# A helical minibinder against the MRH domain of glucosidase 2 subunit beta

We begin with a 68-residue minibinder that lays two helices against its target, the MRH domain of glucosidase 2 subunit beta from Mycosarcoma maydis. Every structure and binding effect we will discuss is computed, not measured.

Here is the target: NKCFSKDMGEYTYEYCFFGRATQIPNNGGAQISLGTFTNFNPKHDKSADEDAYWLQQIYARGQKCWNGPERSAIVDLECSTENKVLDVFEAEKCIYSIKVATPAVCFP

And here is the starting binder: SKEEILKAFDKMADKFKKRFRKFKKTYDKETPELVLMYDLKIAEAVFKDEPELVKKMKKILEDVFNEN

Folding the sequences together gives this model.
Amino acid sequence: NKCFSKDMGEYTYEYCFFGRATQIPNNGGAQISLGTFTNFNPKHDKSADEDAYWLQQIYARGQKCWNGPERSAIVDLECSTENKVLDVFEAEKCIYSIKVATPAVCFP
Amino acid sequence: SKEEILKAFDKMADKFKKRFRKFKKTYDKETPELVLMYDLKIAEAVFKDEPELVKKMKKILEDVFNEN
């Protein structure tokens, strides 16, 4: 239920913490799901003491691309005093990179 | 072992309570709600095979949230 957006010209991108990531055409077209929170990065071996493990989230099962996979996003979060979507780009076909600033990842 | 799991739980709970109280002193109510949500998602991931510990963590953090 906590969501933040970035207007990037043609699209506005909305990121909802532990919810959905969405590509919203600024011209009023249909919204496109980039995925829903699935897990923190599963390729890291967990350590109870490694705060960095919690800085990357996977959003999956987004709207299927034409002639491609279901959309997904890798969300990298960094410590900040603001909640803000910093950047969004399509790193690979139908796989998005989303950079987010938030105090929620400011660990002691 | 069960003892190791409980030690990890206590360490996590202590860490989350401390940072949550710090955030309540320096931010509005919206930020502590987000921190609570984040900490609970971490607990769910770490203790996925221990649902009663996740419920316990939720109660602990909600009690701290309502202190102030």
């Amino acid at each position: 239920n906590k969501c933040f957006s970035k207007d990037m010209g043609e699209y506005t991108y909305e990121y909802c913490f532990f919810g959905r990531a969405t590509q919203i055409p600024n011209n009023g077209g249909a919204q496109i799901s980039l995925g829903t929170f699935t897990n923190f990065n599963p390729k890291h071996d967990k350590s109870a003491d490694e705060d960095a493990y919690w800085l990357q989230q996977i959003y999956a099962r987004g709207q299927k691309c034409w002639n491609g996979p279901e959309r997904s996003a890798i969300v990298d979060l960094e410590c900040s005093t603001e909640n803000k979507v910093l950047d969004v780009f399509e790193a690979e076909k139908c796989i998005y990179s989303i950079k987010v600033a938030t105090p929620a990842v400011c660990f002691p | 072992s069960k003892e190791e799991i409980l030690k990890a739980f206590d360490k996590m709970a202590d860490k989350f309570k401390k940072r949550f109280r710090k955030f309540k002193k320096t931010y509005d109510k919206e930020t502590p709600e987000l921190v609570l949500m984040y900490d609970l998602k971490i607990a769910e991931a770490v203790f996925k095979d221990e649902p009663e510990l996740v419920k316990k963590m939720k109660k602990i953090l909600e009690d701290v949230f309502n202190e102030n």

The binder's helix 2 covers an aromatic patch formed by the target's Phe17, Phe18, Phe40 and Trp54. From helix 1, Arg19 hydrogen-bonds to the target's backbone near its C terminus, while Lys11 and Lys15 form salt bridges with target Asp49 and Asp51. Each variant is made from, and compared with, the best design so far, which we call the parent.

## Helix 2 and the aromatic patch

Consider Tyr38→Phe, Lys41→Arg and Ile42→Asn together. The binder's Tyr38 lies in the aromatic patch and hydrogen-bonds to target Gln57 and the Trp54 backbone. Lys41 rests on target Phe18 and Phe40, and Ile42 on Trp54 and Phe107. Predicted binding is far worse. No reliable pose emerges, so we can only suspect the lost hydroxyl or the polar asparagine facing hydrophobic rings.

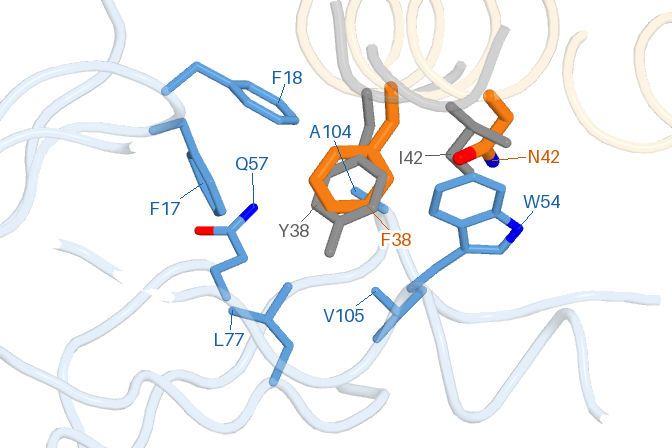
Tyr38→Phe and Ile42→Asn, with old side chains gray, new ones orange, and target residues including Phe17, Trp54 and Gln57 blue. Here and below, any dashes link polar atoms that lie close in one sampled model; a bond that most other predictions lack is treated as absent in the text.

Next come Met12→Leu, Lys18→Arg and Tyr38→Met. Of the old residues, only Tyr38 has steady contact with the target. The model says this set strengthens the interface, and it becomes the parent. Met38 touches target Phe17, Phe18, Phe40 and Ala104, Arg18 grazes Pro108, and Leu12 has no lasting partner. Evidently the tyrosine's hydrogen bonds are dispensable here. Flexible methionine may fit well among the rings, though we cannot credit it alone.

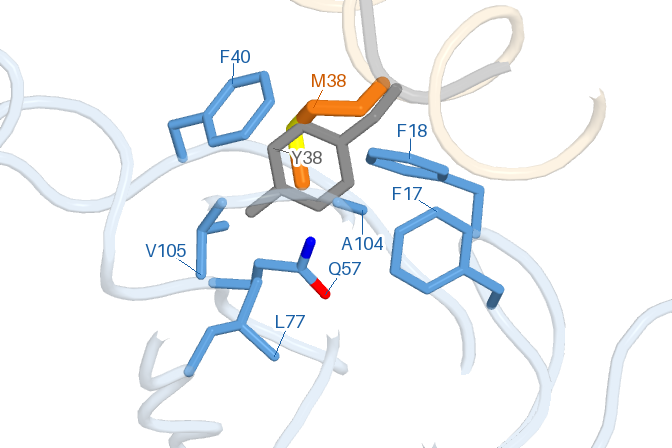
Tyr38→Met among target Phe17, Phe18, Phe40 and Ala104.

Now Lys41→Val on the binder, where lysine lies along target Phe18 and Phe40: predicted binding is down against the parent. Valine reaches both rings, but the binder's Ile42 loses touch with Phe40. The lysine's length or charge may matter, and valine is also less comfortable in a helix.

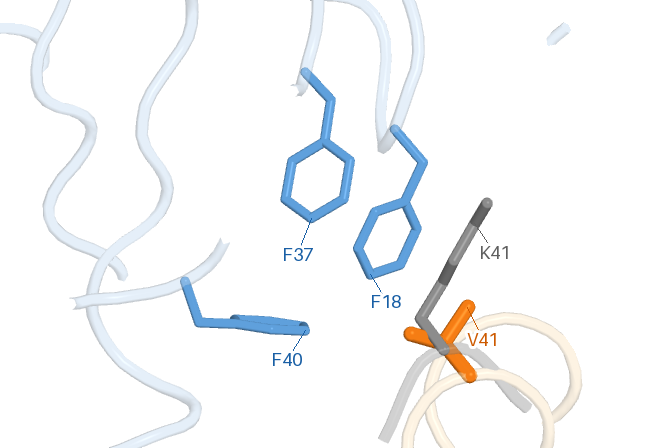
Lys41→Val beside target Phe18, Phe37 and Phe40.

Lys41→Met puts a long, uncharged chain where lysine meets those same rings. This variant probably binds less strongly, by the model's estimate. Methionine keeps both contacts and adds target Phe37, yet binder Ile42 again loses Phe40. So length seems insufficient. Lysine may suit this spot because its stem can cover the rings while its charged tip stays in water.

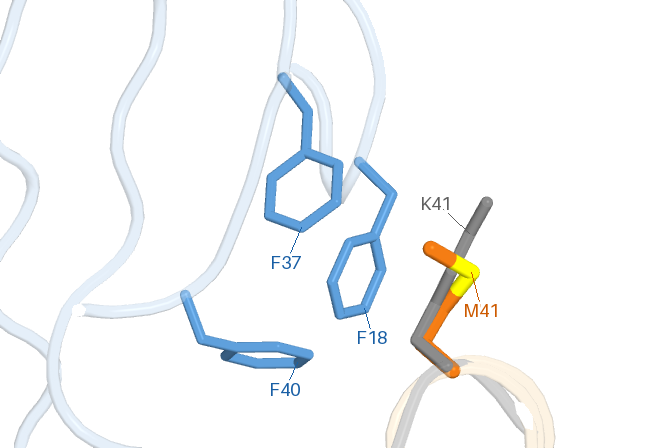
Lys41→Met with target Phe18, Phe37 and Phe40.

Consider Ile42→Val, which trims a side chain touching target Phe40, Trp54 and Phe107. It is predicted to worsen binding. Valine no longer reaches Phe107, and the binder's Ala45 and Val46 come away from Trp54. Isoleucine's extra carbon probably helps fill the space between these rings.

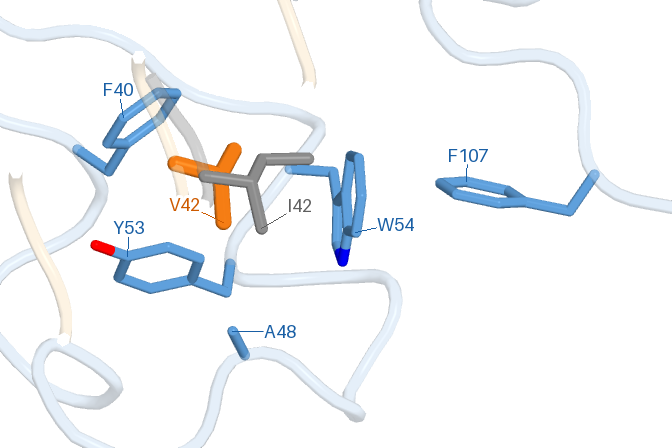
Ile42→Val near target Phe40, Trp54 and Phe107.

The next variant combines Leu34→Ile, Met38→Leu and Ile42→Val. In the parent, Leu34 contacts target Lys2, Phe4 and Phe17, while the other two sit in the aromatic patch. The model says the combination greatly weakens the interface. Ile34 keeps its partners, but Leu38 loses target Phe17 and Ala104, Val42 trades Phe107 for Tyr53, and binder Arg19 loses its hydrogen bond to Cys106. All the replacements are hydrophobic, which suggests that shape matters too.

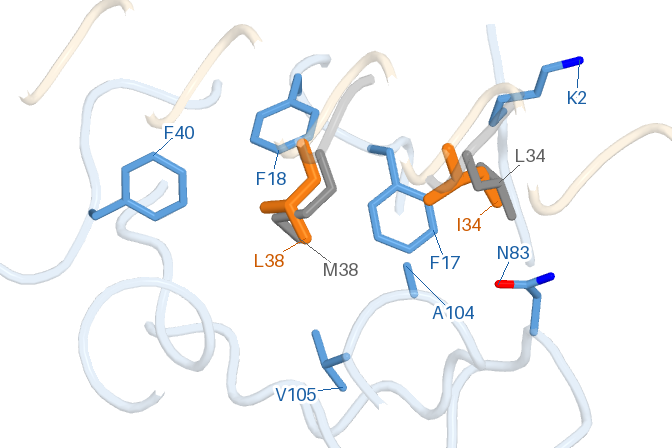
Met38→Leu and Leu34→Ile with target Lys2, Phe17, Phe18, Phe40 and Ala104.

## Helix 1 and the periphery

Take Phe20→Met on the binder, at a position with no stable target contact: computed binding is up, and this variant becomes the parent. Methionine makes no stable contact either, and binder Ile42 loses target Phe40, so the contacts do not explain the gain. Perhaps the binder's own helices settle together differently.

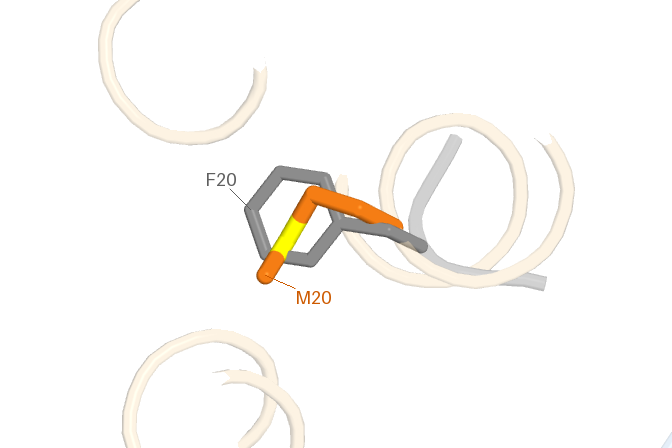
Phe20→Met, with no target residue near enough to draw.

Asp10→Asn removes a negative charge from another binder position without a steady partner. The variant is expected to bind about as strongly as the parent, and we keep Asp10. Asparagine finds no partner either, so this charge seems to matter little.

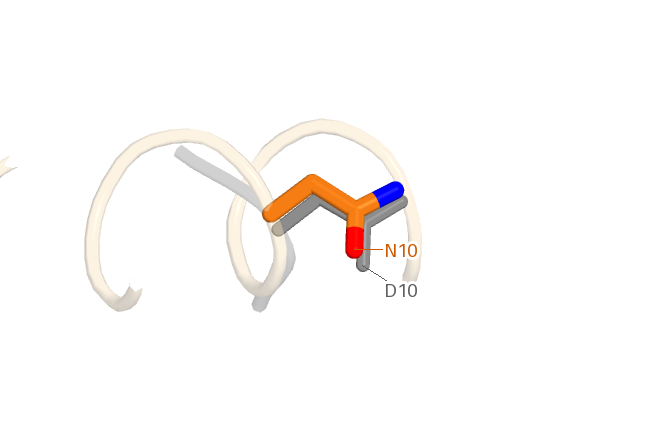
Asp10→Asn, with no target residue within drawing distance.

Consider Lys15→Gln, Arg19→His and Phe23→Asp. The binder's Lys15 pairs with target Asp51, and Phe23 leans on Pro103. Arg19 hydrogen-bonds to the backbone of target Ala104 and Cys106 while lying against Phe107 and Pro108. Predicted binding is far worse, and the binder adopts a different pose. Gln15 now hydrogen-bonds to target Thr38, both it and His19 touch Phe40, and Asp23 has no steady contact. Losing these attachments together probably leaves little to hold helix 1 in place.

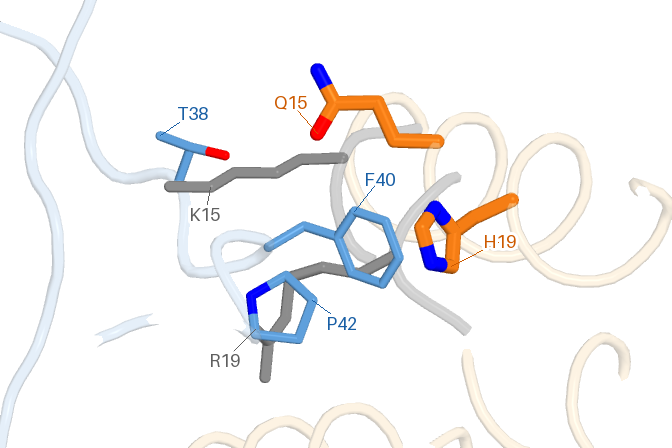
Arg19→His and Lys15→Gln near target Thr38, Phe40 and Pro42, with the old binder laid onto the new pose.

Ala8→Lys and Pro32→Leu change one residue in each helix, neither in regular contact with the target. The model says the pair strengthens the interface, so both go forward. Lys8 just brushes target Asp49, and Leu32 has no steady partner. Elsewhere, binder Phe23 gains target Cys106, Tyr27 meets Thr81, and Thr31 hydrogen-bonds to Asn83. Charge attraction may help, or removing proline may let the start of helix 2 adjust; we cannot separate the two.

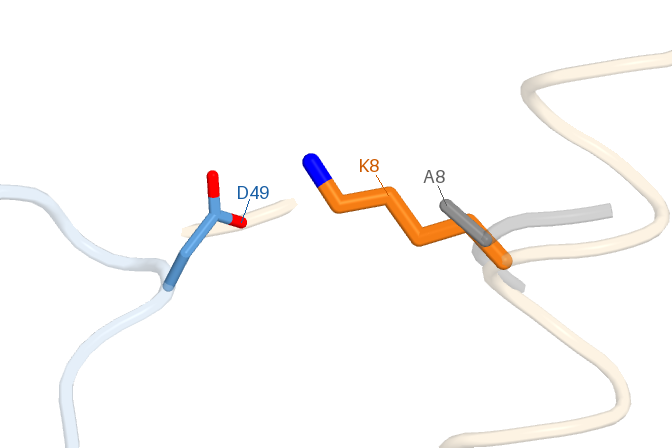
Ala8→Lys beside target Asp49.

## Both helices and the target's C-terminal loop

Now we have Arg19→Ala, Tyr27→Leu and Leu34→Phe on the binder. Arg19 holds the backbone of the target's C-terminal loop, Tyr27 touches Thr81 and Pro103, and Leu34 touches Lys2, Phe4 and Phe17. Predicted binding is sharply down against the parent. Ala19 retains only target Pro108, Leu27 loses Thr81, and Phe34 loses Phe4 despite its size. The missing arginine hydrogen bonds are a plausible cause, though any of the replacements could contribute.

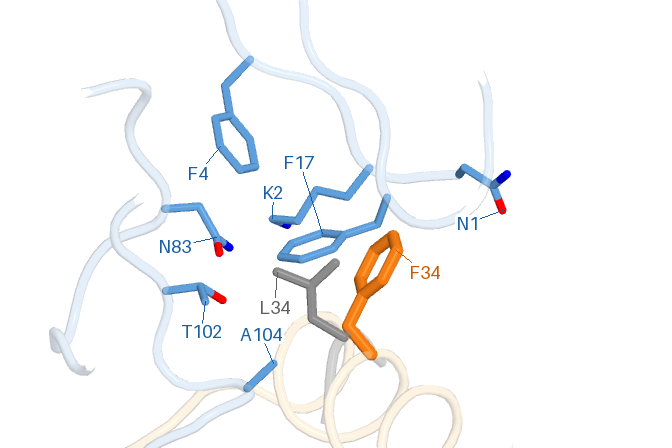
Leu34→Phe among target Lys2, Phe4, Phe17 and Ala104.

Arg19→Tyr, Met38→Val and Lys41→Val alter that same arginine and two residues on the aromatic patch. In this parent, Met38 spans target Phe17, Phe18, Phe40, Trp54, Ala104 and Val105. The variant is predicted to bind far less strongly. Tyr19 touches target Cys106 without the hydrogen bonds, Val38 keeps only Phe17, Phe18 and Ala104, and Val41 scarcely reaches the rings. Binder Lys15 also loses its salt bridge, so both helices appear to loosen.

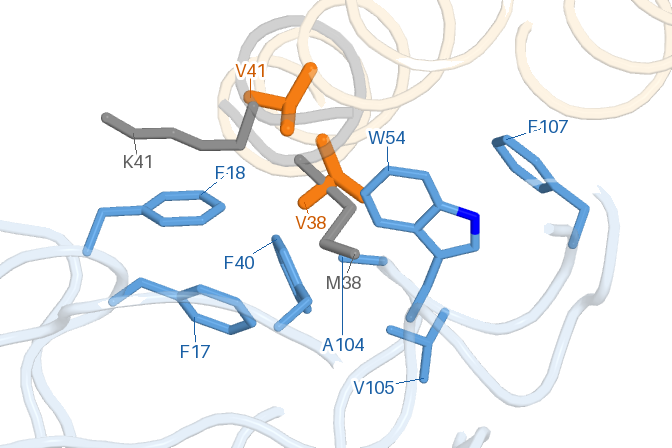
Met38→Val and Lys41→Val facing target Phe17, Phe18, Phe40 and Trp54.

Consider Arg19→Val, Leu34→Val and Val35→Met. Arg19 and Leu34 have the partners we just met, and Val35 only skims target Ala104. Modelled binding gets much worse. Met35 does settle against Ala104, but Val19 retains only target Pro108 and Val34 loses Phe4. Every variant lacking Arg19 has lost those backbone hydrogen bonds and fared badly. That suggests they matter, although each carries other replacements too.

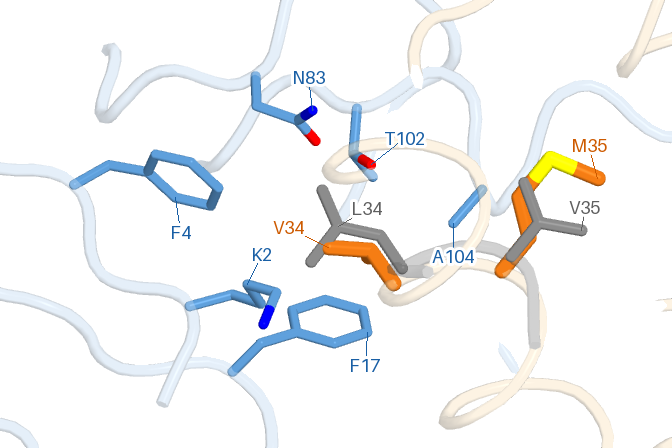
Leu34→Val and Val35→Met with target Lys2, Phe4, Phe17 and Ala104.

## Around the target's Trp54

Ile42→Glu puts an acid where the binder's isoleucine meets target Trp54 and Phe107. The model says this weakens the interface severely. Glutamate touches Trp54 and even hydrogen-bonds to it, but loses Phe107. One hydrogen bond probably cannot repay the cost of stripping water from a charged group.

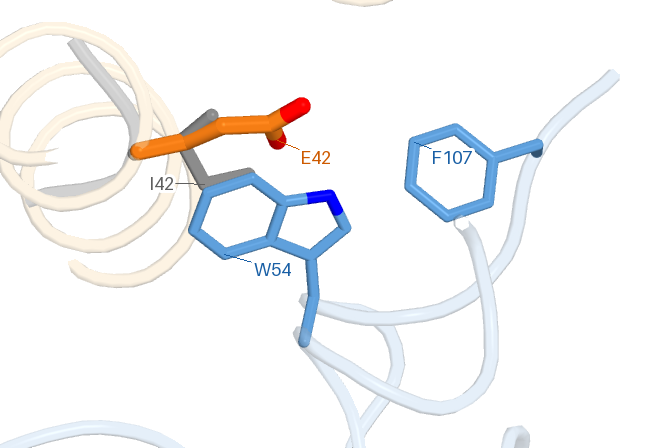
Ile42→Glu beside target Trp54 and Phe107.

Then Met38→Asp on the binder, replacing the side chain that stretches across the aromatic patch to target Ala104 and Val105: computed binding is far below the parent's. There is no dependable pose from which to read contacts. Aspartate is short and charged, so it would likely leave a gap while burying a charge among nonpolar groups.

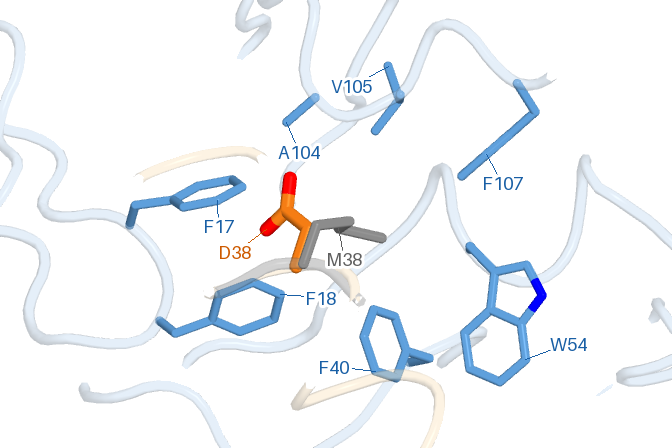
Met38→Asp laid onto the parent's pose, with target Phe17, Phe18, Phe40 and Trp54.

## The start of helix 2

Glu33→Asp shortens the binder residue that forms a salt bridge with target Lys2. In the prediction, this variant probably binds about as strongly, and the parent stays. Aspartate preserves both the packing and the salt bridge, so this site seems to accept either length of acid.

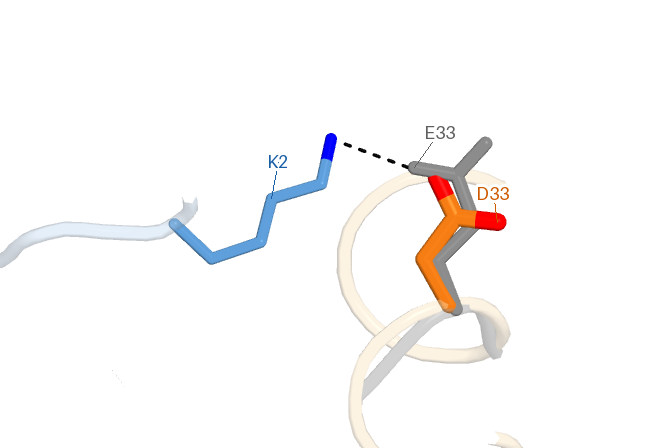
Glu33→Asp next to target Lys2.

Consider Thr31→Tyr, where the binder's threonine hydrogen-bonds to target Asn83 and rests on Pro103. This replacement is expected to worsen binding. Tyrosine keeps Pro103 but loses the hydrogen bond, probably because its hydroxyl sits much farther from the backbone.

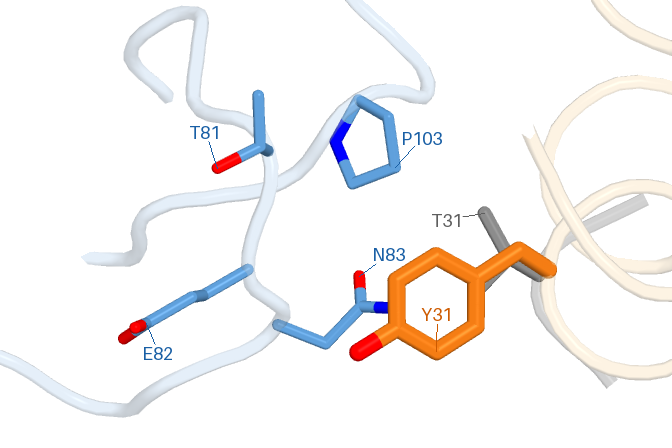
Thr31→Tyr near target Thr81, Glu82, Asn83 and Pro103.

## The whole interface

The best design overall carries Ala8→Lys, Met12→Leu, Lys18→Arg, Phe20→Met, Pro32→Leu and Tyr38→Met. Its predicted binding is far better than the starting design's, and its interface is modelled with confidence.

Here is its sequence: SKEEILKKFDKLADKFKRRMRKFKKTYDKETLELVLMMDLKIAEAVFKDEPELVKKMKKILEDVFNEN

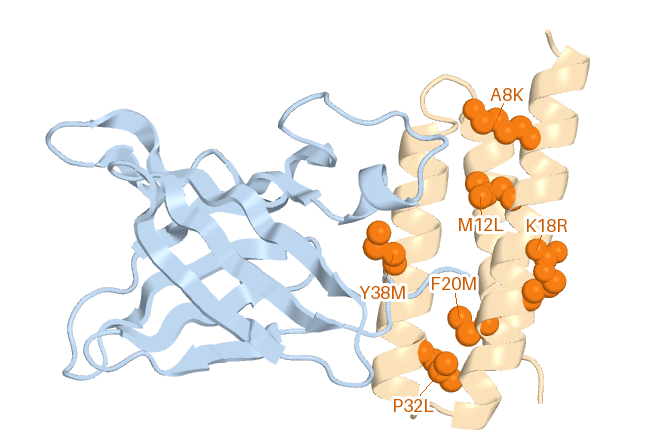
The final complex, with the target pale blue, the binder pale orange, and side chains that differ from the start as orange spheres.

So what does this target want? At the center, the predictions favor hydrophobic side chains of the right reach: methionine at binder position 38 across the aromatic patch, and isoleucine at 42 against target Trp54 and Phe107. The binder's Leu34, Met37, Ala45 and Val46 extend that surface, and at position 41 lysine is preferred to valine or methionine.

Around the center, the favored design keeps Arg19 on the backbone of target Ala104 and Cys106, and the rings of Phe23 and Tyr27 on target Pro103. It has a small hydrogen-bonding residue at 31 for target Asn83, a positive charge at 15 for Asp51, and an acid of either length at 33 for Lys2. Positions outside the contact surface, such as binder position 20, can also improve predicted binding.

The predictions argue against acids at binder positions 38 and 42, a shorter side chain at 42, and a bulky ring at 31. With less certainty, because those replacements come in groups, they also disfavor branched residues at 38 and giving up Arg19.